Q: An exposed phenylalanine stands out at a site on the SAM-dependent methyltransferase TRM5/TYW2-type domain-containing protein. How does this nanobody meet it?

Target: MYKKMNNQKKTKSYKDSIKIPQNLKKELPTSFDVIGDVLLIKLKDDMINYKKEIAQALLKNHKNVKTVCLIHPVSGELRIRKIEIIGGEKVTETIHKEYGLKFLVDVKKAYFSTRLANERKKITELVKNNEIVVDMFTGVAPFPIMIAKYAKPKIIYAFDKNKNAIKYAKENIKINNVLDKIELICTDALNIPQYLKERNMKVDRVIMNLPFSILKF

Starting nanobody: QVQLVESGGGLVQAGGSLRLSCAASGLTISYYFMGWFRQAPGKEREFVAAIAVLGITGYADSVKGRFTISRDNSKNTQYLQMNSLKPEDTAVYYCAAFPFSVDMKSGVLGYWGQGTQVTVSS

Structure prediction before any mutation:
């Protein structure tokens, strides 16, 4: 009678089936990220001992999830994410759907944030026809692909120094049929001014998801 | 119409602490990559600390472990807590905001405050 088959079935329902001491159930996370069929969760230190039980409950409660990963905390000075598989299949490569697009990513090898989906849409709506766009830290190319698909840019130059990210970006450009609008460049962002100068480009828009080491611009 | 106004600078003895504030108007800081930069006399402006849109923080090597960047979105203000100050930290400190998307026709790559002086005496 309470059976629902939509995304609004609450994460709290996994808490009812977890085999942990009752006094610890309030320490359970109320939210987590899902990228494709990979679920990512953070746990407080005193909950780490129950990671396997938590993963099993999450898998049971989220039938579309194949893999549950724990995100380990990092120092406050530099946030380096370390991802551990704690349940399900031992595969962290996945395809994430967003606004009719598909993004192939391995969450261990390249950055992708579902929390930027609204920002990607907002920026796409700002792009005017025939703009030359630069994406300085493109990752697996989610901003360029959304812009190429739903706006009418002249061309997008998308940069990242992470070879793994660029590899996925190439596949994502093919998957979303935007091959003719995006040029991917695997290089350090410090080389972008020289790259643009050599091509005599008048750039109309720059997208800057800045890493901290490149704040000279 | 954007303004970034730094405060909290001053003279402090080595080993001491200061907290800098940057109050923003004309923009919402949670939508910007917010940072602190500094410039000592005769030197080029250098990066100190930043907090990204999603809350991840980063620091220059020279200040790691001593400085902490934070923000209070309800007050539209970012902060730089500076502990264990050294004479080498003497500089004008600038608040900066960088948009996620820059329309190059505007010519605005980022917004800067006017700076606040920090002087660390030995």
């Amino acid at each position: 009678m309470y059976k629902k088959m939509n995304n609004q079935k609450k994460t709290k329902s996994y808490k009812d089936s977890i085999k942990i001491p009752q006094n610890l159930k309030k320490e359970l996370p109320t939210s987590f990220d899902v990228i494709g069929d990979v679920l990512l969760i953070k746990l407080k230190d005193d909950m780490i001992n129950y990671k396997k039980e938590i993963a099993q409950a999450l898998l049971k409660n989220h039938k579309n999830v194949k893999t549950v990963c724990l995100i380990h905390p990092v120092s406050g000075e530099l946030r380096i994410r370390k991802i551990e598989i704690i349940g399900g299949e031992k595969v962290t490569e996945t395809i994430h759907k967003e606004y009719g697009l598909k993004f192939l990513v391995d969450v261990k090898k390249a950055y992708f944030s579902t929390r930027l989906a609204n920002e990607r849409k907002k920026i796409t709506e700002l792009v005017k026809n025939n703009e030359i766009v630069v994406d300085m830290f493109t990752g697996v190319a989610p901003f360029p692909i959304m812009i190429a698909k739903y706006a009418k840019p002249k061309i997008i130059y998308a940069f990242d120094k992470n070879k793994n990210a660029i590899k996925y970006a190439k596949e994502n450009i093919k998957i979303n049929n935007v091959l003719d609008k995006i040029e991917l460049i695997c290089t350090d962002a410090l080389n972008i001014p020289q790259y643009l100068k050599e091509r005599n480009m008048k750039v109309d828009r720059v997208i800057m998801n800045l890493p901290f080491s490149i704040l000279k611009f | 119409q954007v303004q970034l106004v730094e405060s909290g600078g001053g003279l402090v003895q080595a080993g001491g602490s200061l907290r800098l504030s940057c109050a923003a108007s004309g923009l919402t800081i949670s939508y910007y990559f917010m940072g602190w930069f500094r410039q000592a006399p005769g030197k080029e402006r250098e990066f100190v600390a930043a907090i990204a849109v999603l809350g991840i923080t980063g620091y220059a090597d020279s200040v790691k472990g001593r400085f902490t960047i934070s923000r209070d979105n309800s007050k539209n203000t970012q902060y730089l807590q500076m502990n264990s100050l050294k004479p080498e930290d003497t500089a004008v400190y600038y608040c900066a905001a960088f948009p996620f998307s820059v329309d190059m026709k505007s010519g605005v790559l980022g917004y800067w405050g006017q700076g606040t002086q920090v002087t660390v005496s030995s």

A: That is target Phe212, and binder Phe33, Ala50 and Ile56 gather around it. Nearby, CDR3 pairs with the target's backbone at Asp204, Val206 and Met208, much like an added beta strand. All structures and binding outcomes here are predicted rather than measured. Each step edits the reference, meaning the best design so far.

Q: What does S101T do in CDR3?

A: Predicted binding is essentially unchanged, so serine stays. Both side chains rest against target Ile123, while the hydrogen bond moves from target Arg205 to the backbone of Val206, apparently an even trade.

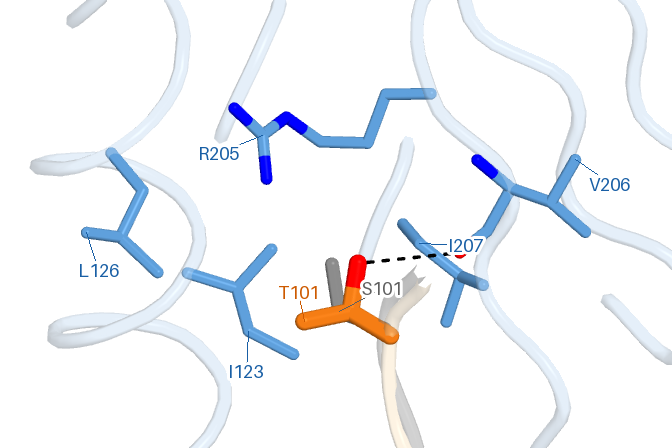
S101T is shown with the old side chain gray, the new one orange, and target Ile123, Leu126, Arg205, Val206 and Ile207 blue. Dashes in these pictures mark polar contacts in a single prediction; the discussion ignores those that don't recur across predictions.

Q: And G58V in CDR2?

A: It reduces predicted binding. The glycine only grazes target Glu77 and Phe212, and the valine variant cannot be placed reliably. A branched side chain may crowd this spot or strain the backbone.

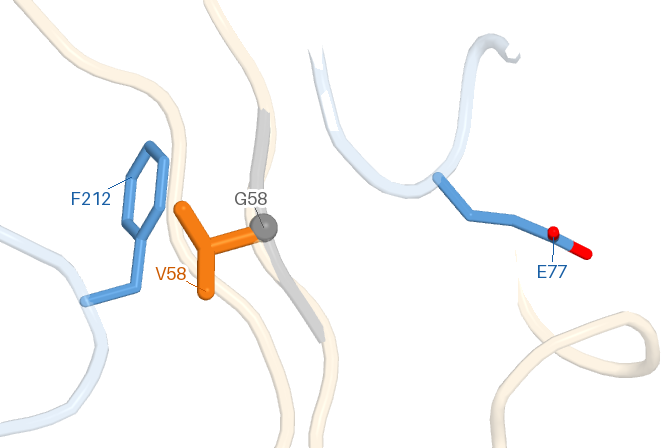
G58V is overlaid on the reference pose beside target Glu77 and Phe212.

Q: What about T57V next door?

A: Predicted binding stays about level, and threonine is retained. Either residue just brushes target Phe212, suggesting that the hydroxyl matters little. Binder Ala50 loses its packing on that ring without evident cost.

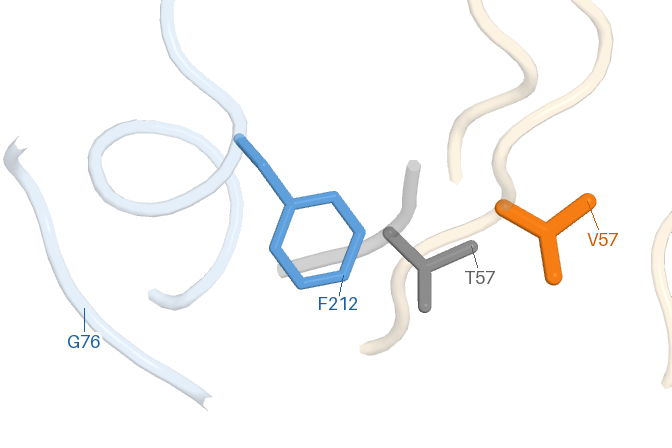
T57V appears with target Gly76 and Phe212.

Q: How does V102E fare in CDR3?

A: Predicted binding is reduced. The valine forms a backbone hydrogen bond with target Val206, whereas the variant has no dependable pose. Glutamate has the same backbone groups, so the likely trouble is a charge beside a nonpolar stretch of the target.

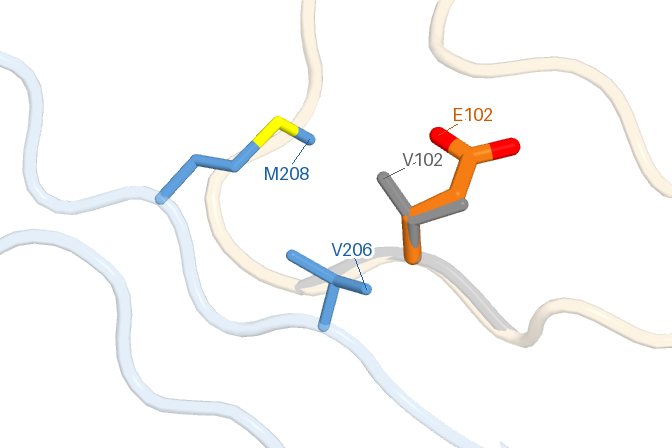
V102E is drawn beside target Val206 and Met208.

Q: And P99L in the same loop?

A: This reduces predicted binding too. Proline makes only glancing contact with target Met208, yet leucine leaves the complex uncertain. The proline ring may help by holding CDR3 in shape.

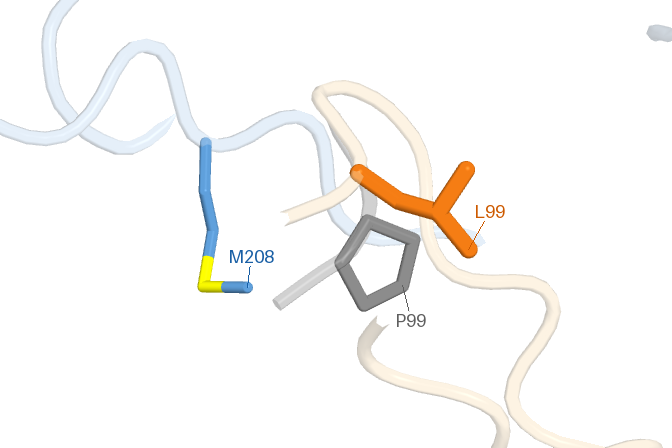
P99L is shown near target Met208.

Q: What happens with T57D in CDR2?

A: There is little change in predicted binding, and the reference stands. Aspartate skims target Phe212 as threonine does. Binder Lys64 comes close to target Lys216, but these like charges bring no clear penalty.

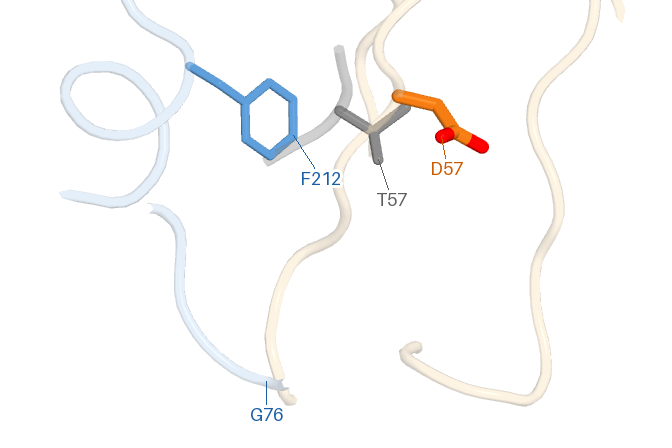
T57D is pictured with target Gly76 and Phe212.

Q: What about A50M, at the start of CDR2?

A: Predicted binding is about the same, so alanine remains. Alanine touches target Phe212, while the longer methionine lies against Leu215. Binder Phe33 gives up both of those target residues and gains Asn209, so the extra bulk seems merely to rearrange the packing.

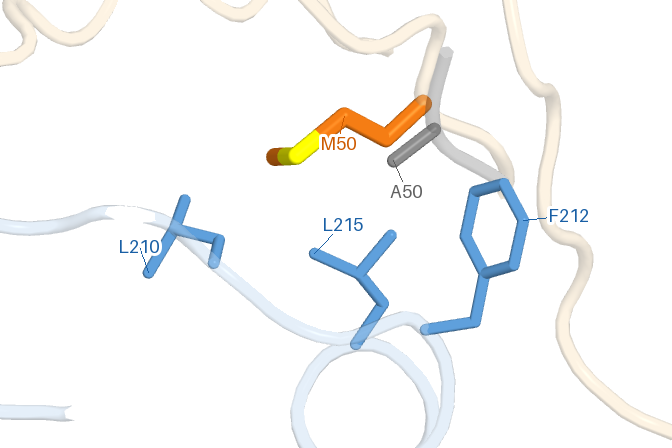
A50M appears among target Leu210, Phe212 and Leu215.

Q: And V102T in CDR3?

A: Predicted binding is reduced, with no trustworthy pose to show whether the backbone bond to target Val206 survives. Threonine has nearly valine's shape but replaces a methyl with a hydroxyl. Together with the glutamate result, this suggests that the position needs a nonpolar side chain.

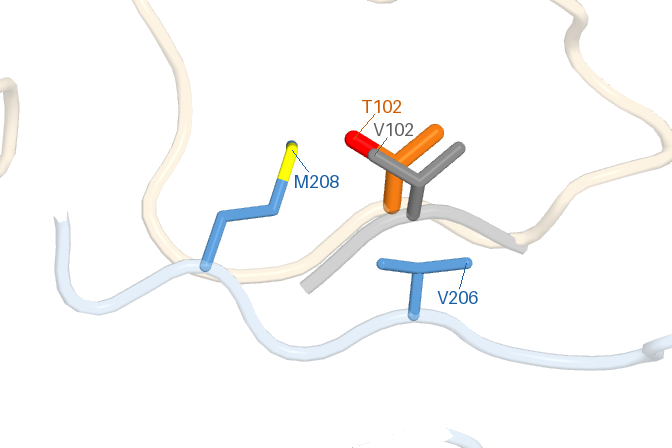
V102T is shown with target Val206 and Met208.

Q: What does F98T do in that loop?

A: The edit reduces predicted binding. Phenylalanine lies against target Leu210, and the variant finds no convincing placement. A small, polar threonine probably cannot replace that hydrophobic surface.

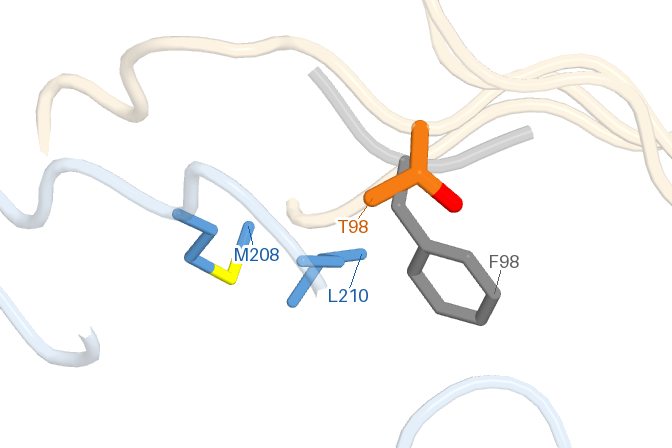
F98T is drawn near target Met208 and Leu210.

Q: How about T57F in CDR2?

A: Here predicted binding is reduced. Threonine makes scant contact with target Phe212, and phenylalanine leaves the pose unresolved. Since valine and aspartate are tolerated, the ring's size is the likelier problem than its lack of polarity.

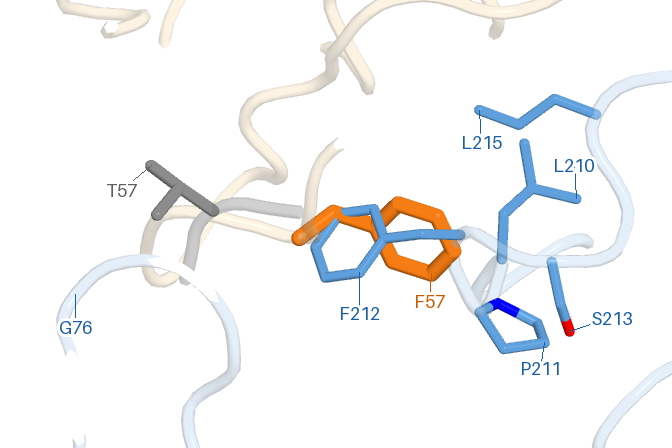
T57F is overlaid on the reference pose near target residues including Leu210, Pro211, Phe212 and Leu215.

Q: What comes of Y31S in CDR1?

A: Predicted binding is improved, and this becomes the reference. Tyrosine has no consistent target contact, and serine only grazes target Lys122. These contacts do not explain the gain.

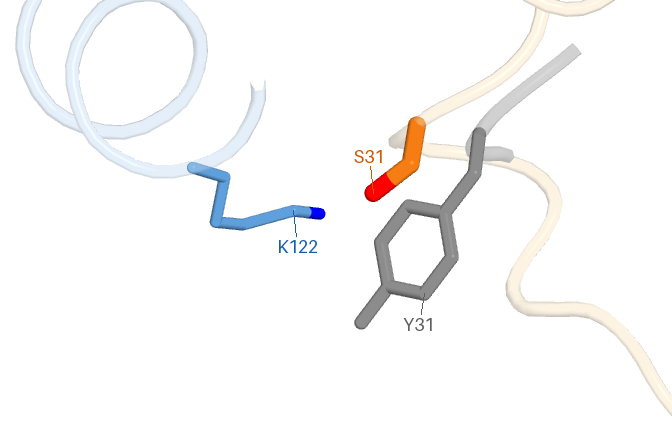
Y31S appears beside target Lys122.

Q: And F100L in CDR3?

A: It improves predicted binding and joins Y31S in the reference. Leucine keeps the packing on target Glu119, Ile123 and Asn209 and the backbone bond to Met208, while dropping the ring's contacts with Leu116 and Phe143. The smaller side chain may fit more comfortably despite touching less.

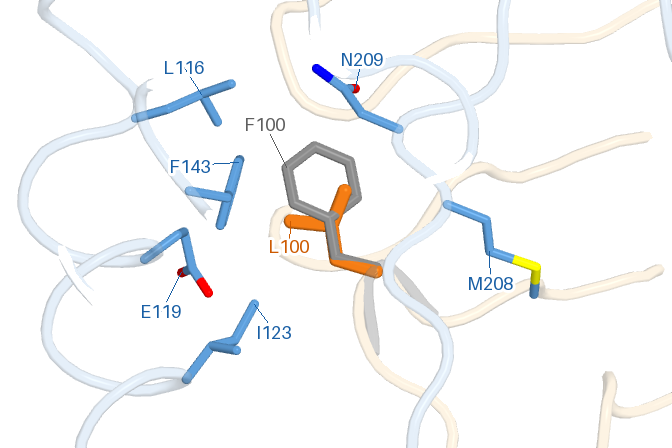
F100L is shown among target Leu116, Glu119, Ile123, Phe143, Met208 and Asn209.

Q: What about M104F, farther along CDR3?

A: Predicted binding is reduced. Both residues contact target Val203, Asp204 and Val206 and form the backbone bond to Asp204. However, binder Val102 loses the packing on target Met208 that it has in the reference. A rigid ring may shift the loop where flexible methionine adapts.

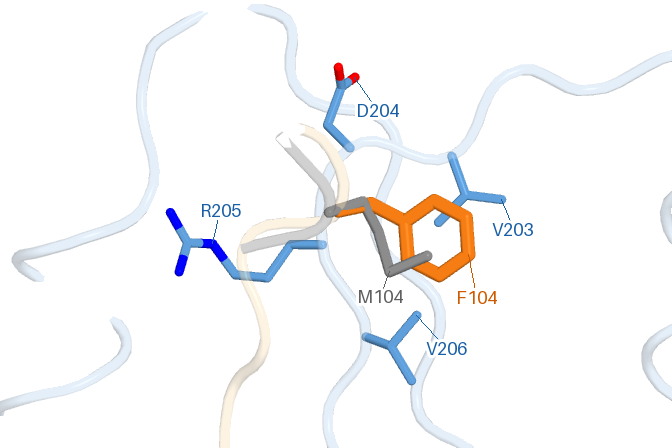
M104F is drawn with target Val203, Asp204, Arg205 and Val206.

Q: How does S31K fare in CDR1?

A: It leaves predicted binding roughly unchanged, so serine stays. In this reference, serine lightly touches target Glu119. Lysine packs against that glutamate and forms a salt bridge, but also approaches target Lys122, so attraction and repulsion may cancel.

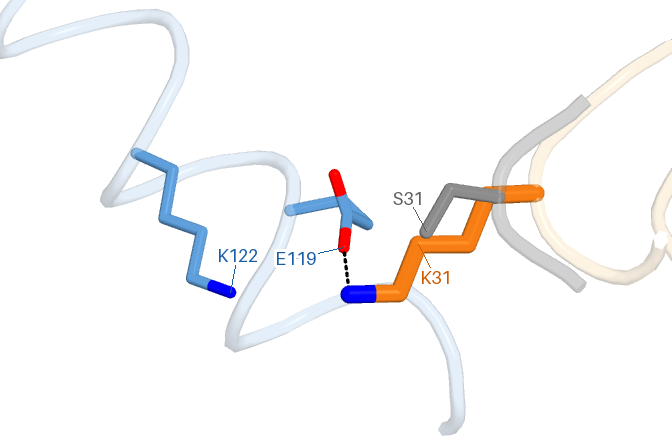
S31K is pictured with target Glu119 and Lys122.

Q: And L54E in CDR2?

A: Predicted binding is greatly improved, and the edit enters the reference. Leucine rests on target Arg115 and Leu116. Glutamate keeps the Leu116 contact and adds a salt bridge to target Arg79, a hydrogen bond to Tyr111 and packing on Ser113. Its carboxylate appears to satisfy polar partners that leucine cannot.

The surrounding fit changes too. Binder Phe33, Phe47 and Val53 gain contacts with target Leu78, Phe212 and Leu116, respectively, while binder Ile56 leaves Phe212.

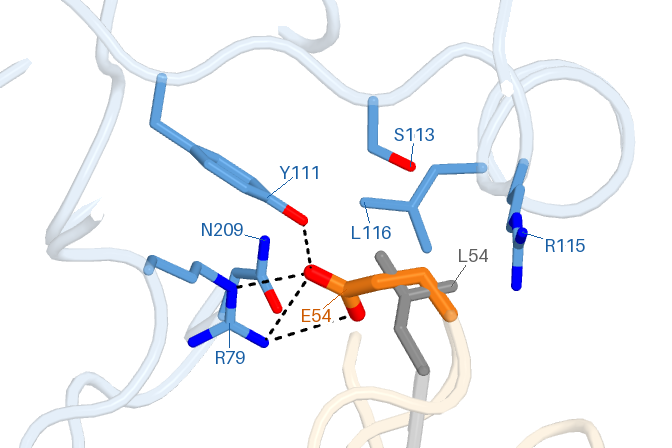
L54E appears among target Arg79, Tyr111, Ser113, Arg115, Leu116 and Asn209.

Q: What does P99W do in CDR3?

A: It sharply reduces predicted binding. Proline now sits against target Met208, whereas tryptophan reaches Leu126. Binder Glu54 loses its salt bridge to target Arg79, and binder Phe33 and Phe47 lose their new contacts, though Phe33 regains target Phe212. As with leucine here, replacing proline may distort the loop, in this case disturbing distant contacts.

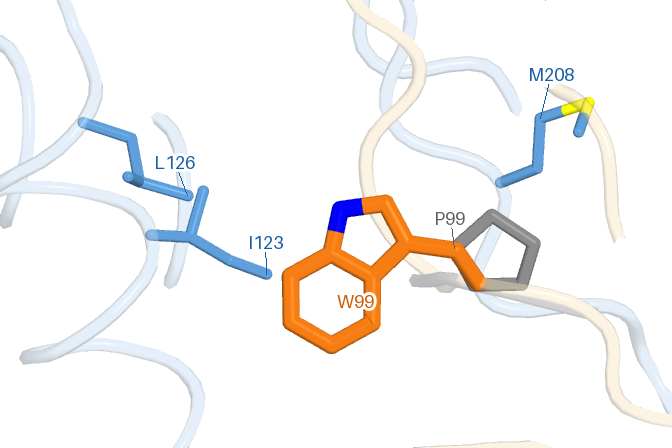
P99W is shown with target Ile123, Leu126 and Met208.

Q: What about Y59Q in CDR2?

A: Predicted binding hardly moves, and tyrosine is kept. It only skims target Gly76 and Phe212, and glutamine makes no lasting contact, suggesting a peripheral position. Binder Ile56 trades target Arg79 for Tyr111.

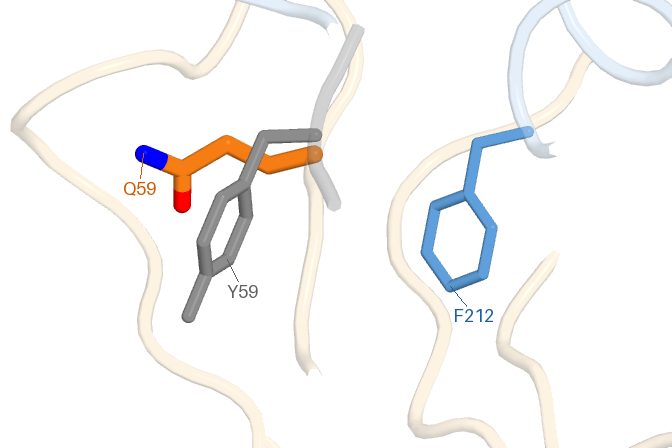
Y59Q is drawn near target Phe212.

Q: And G58L beside it?

A: Predicted binding is reduced. Glycine brushes target Leu78 and Phe212, while leucine presses against Phe212 and Leu215. Yet binder Phe47 loses target Phe212, and binder Phe33 and Ile56 lose target Leu78. Taken with the valine result, this suggests that glycine leaves room for its neighbours to pack.

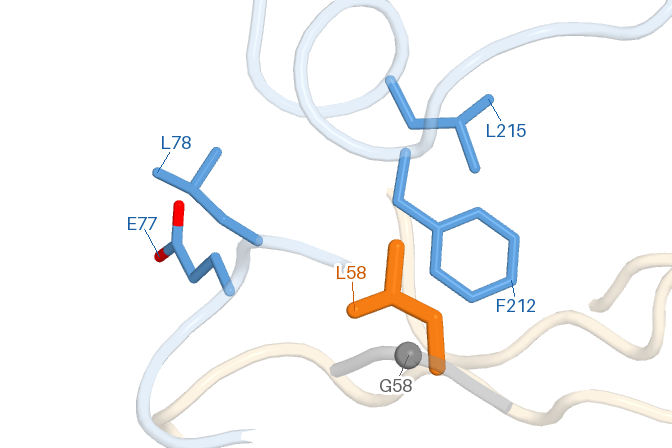
G58L appears with target Glu77, Leu78, Phe212 and Leu215.

Q: Which design comes out best overall?

A: The one carrying Y31S/L54E/F100L. Its predicted binding is greatly improved over the start, and its interface is modelled with confidence.

Final nanobody: QVQLVESGGGLVQAGGSLRLSCAASGLTISSYFMGWFRQAPGKEREFVAAIAVEGITGYADSVKGRFTISRDNSKNTQYLQMNSLKPEDTAVYYCAAFPLSVDMKSGVLGYWGQGTQVTVSS

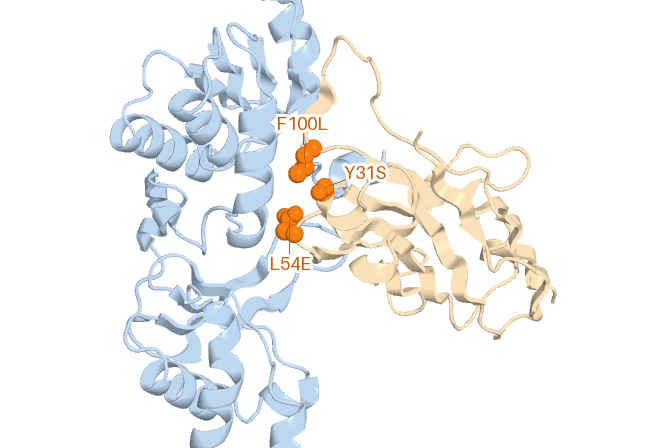
The whole complex shows the target in pale blue and the binder in pale orange, with the Y31S/L54E/F100L side chains as orange spheres.

Q: What does this target want from a binder?

A: The predictions favor a CDR3 whose Leu100, Val102 and Met104 pair with the target backbone at Met208, Val206 and Asp204. Moderately sized nonpolar side chains suit these binder positions, supported by Phe98 and Pro99. In CDR2, they favor glutamate at 54, facing target Arg79 and Tyr111. Binder Phe33 and Phe47 cover the hydrophobic surface formed by target Leu78, Leu210, Phe212 and Leu215, with binder Gly58 apparently leaving them space. At binder position 31, serine is preferred to tyrosine, and lysine does about as well.

On the binder, the predictions argue against polar residues at 98 or 102, phenylalanine at 57, 100 or 104, and larger replacements for Gly58 or Pro99. They favor added contacts only where the surrounding packing can accommodate them.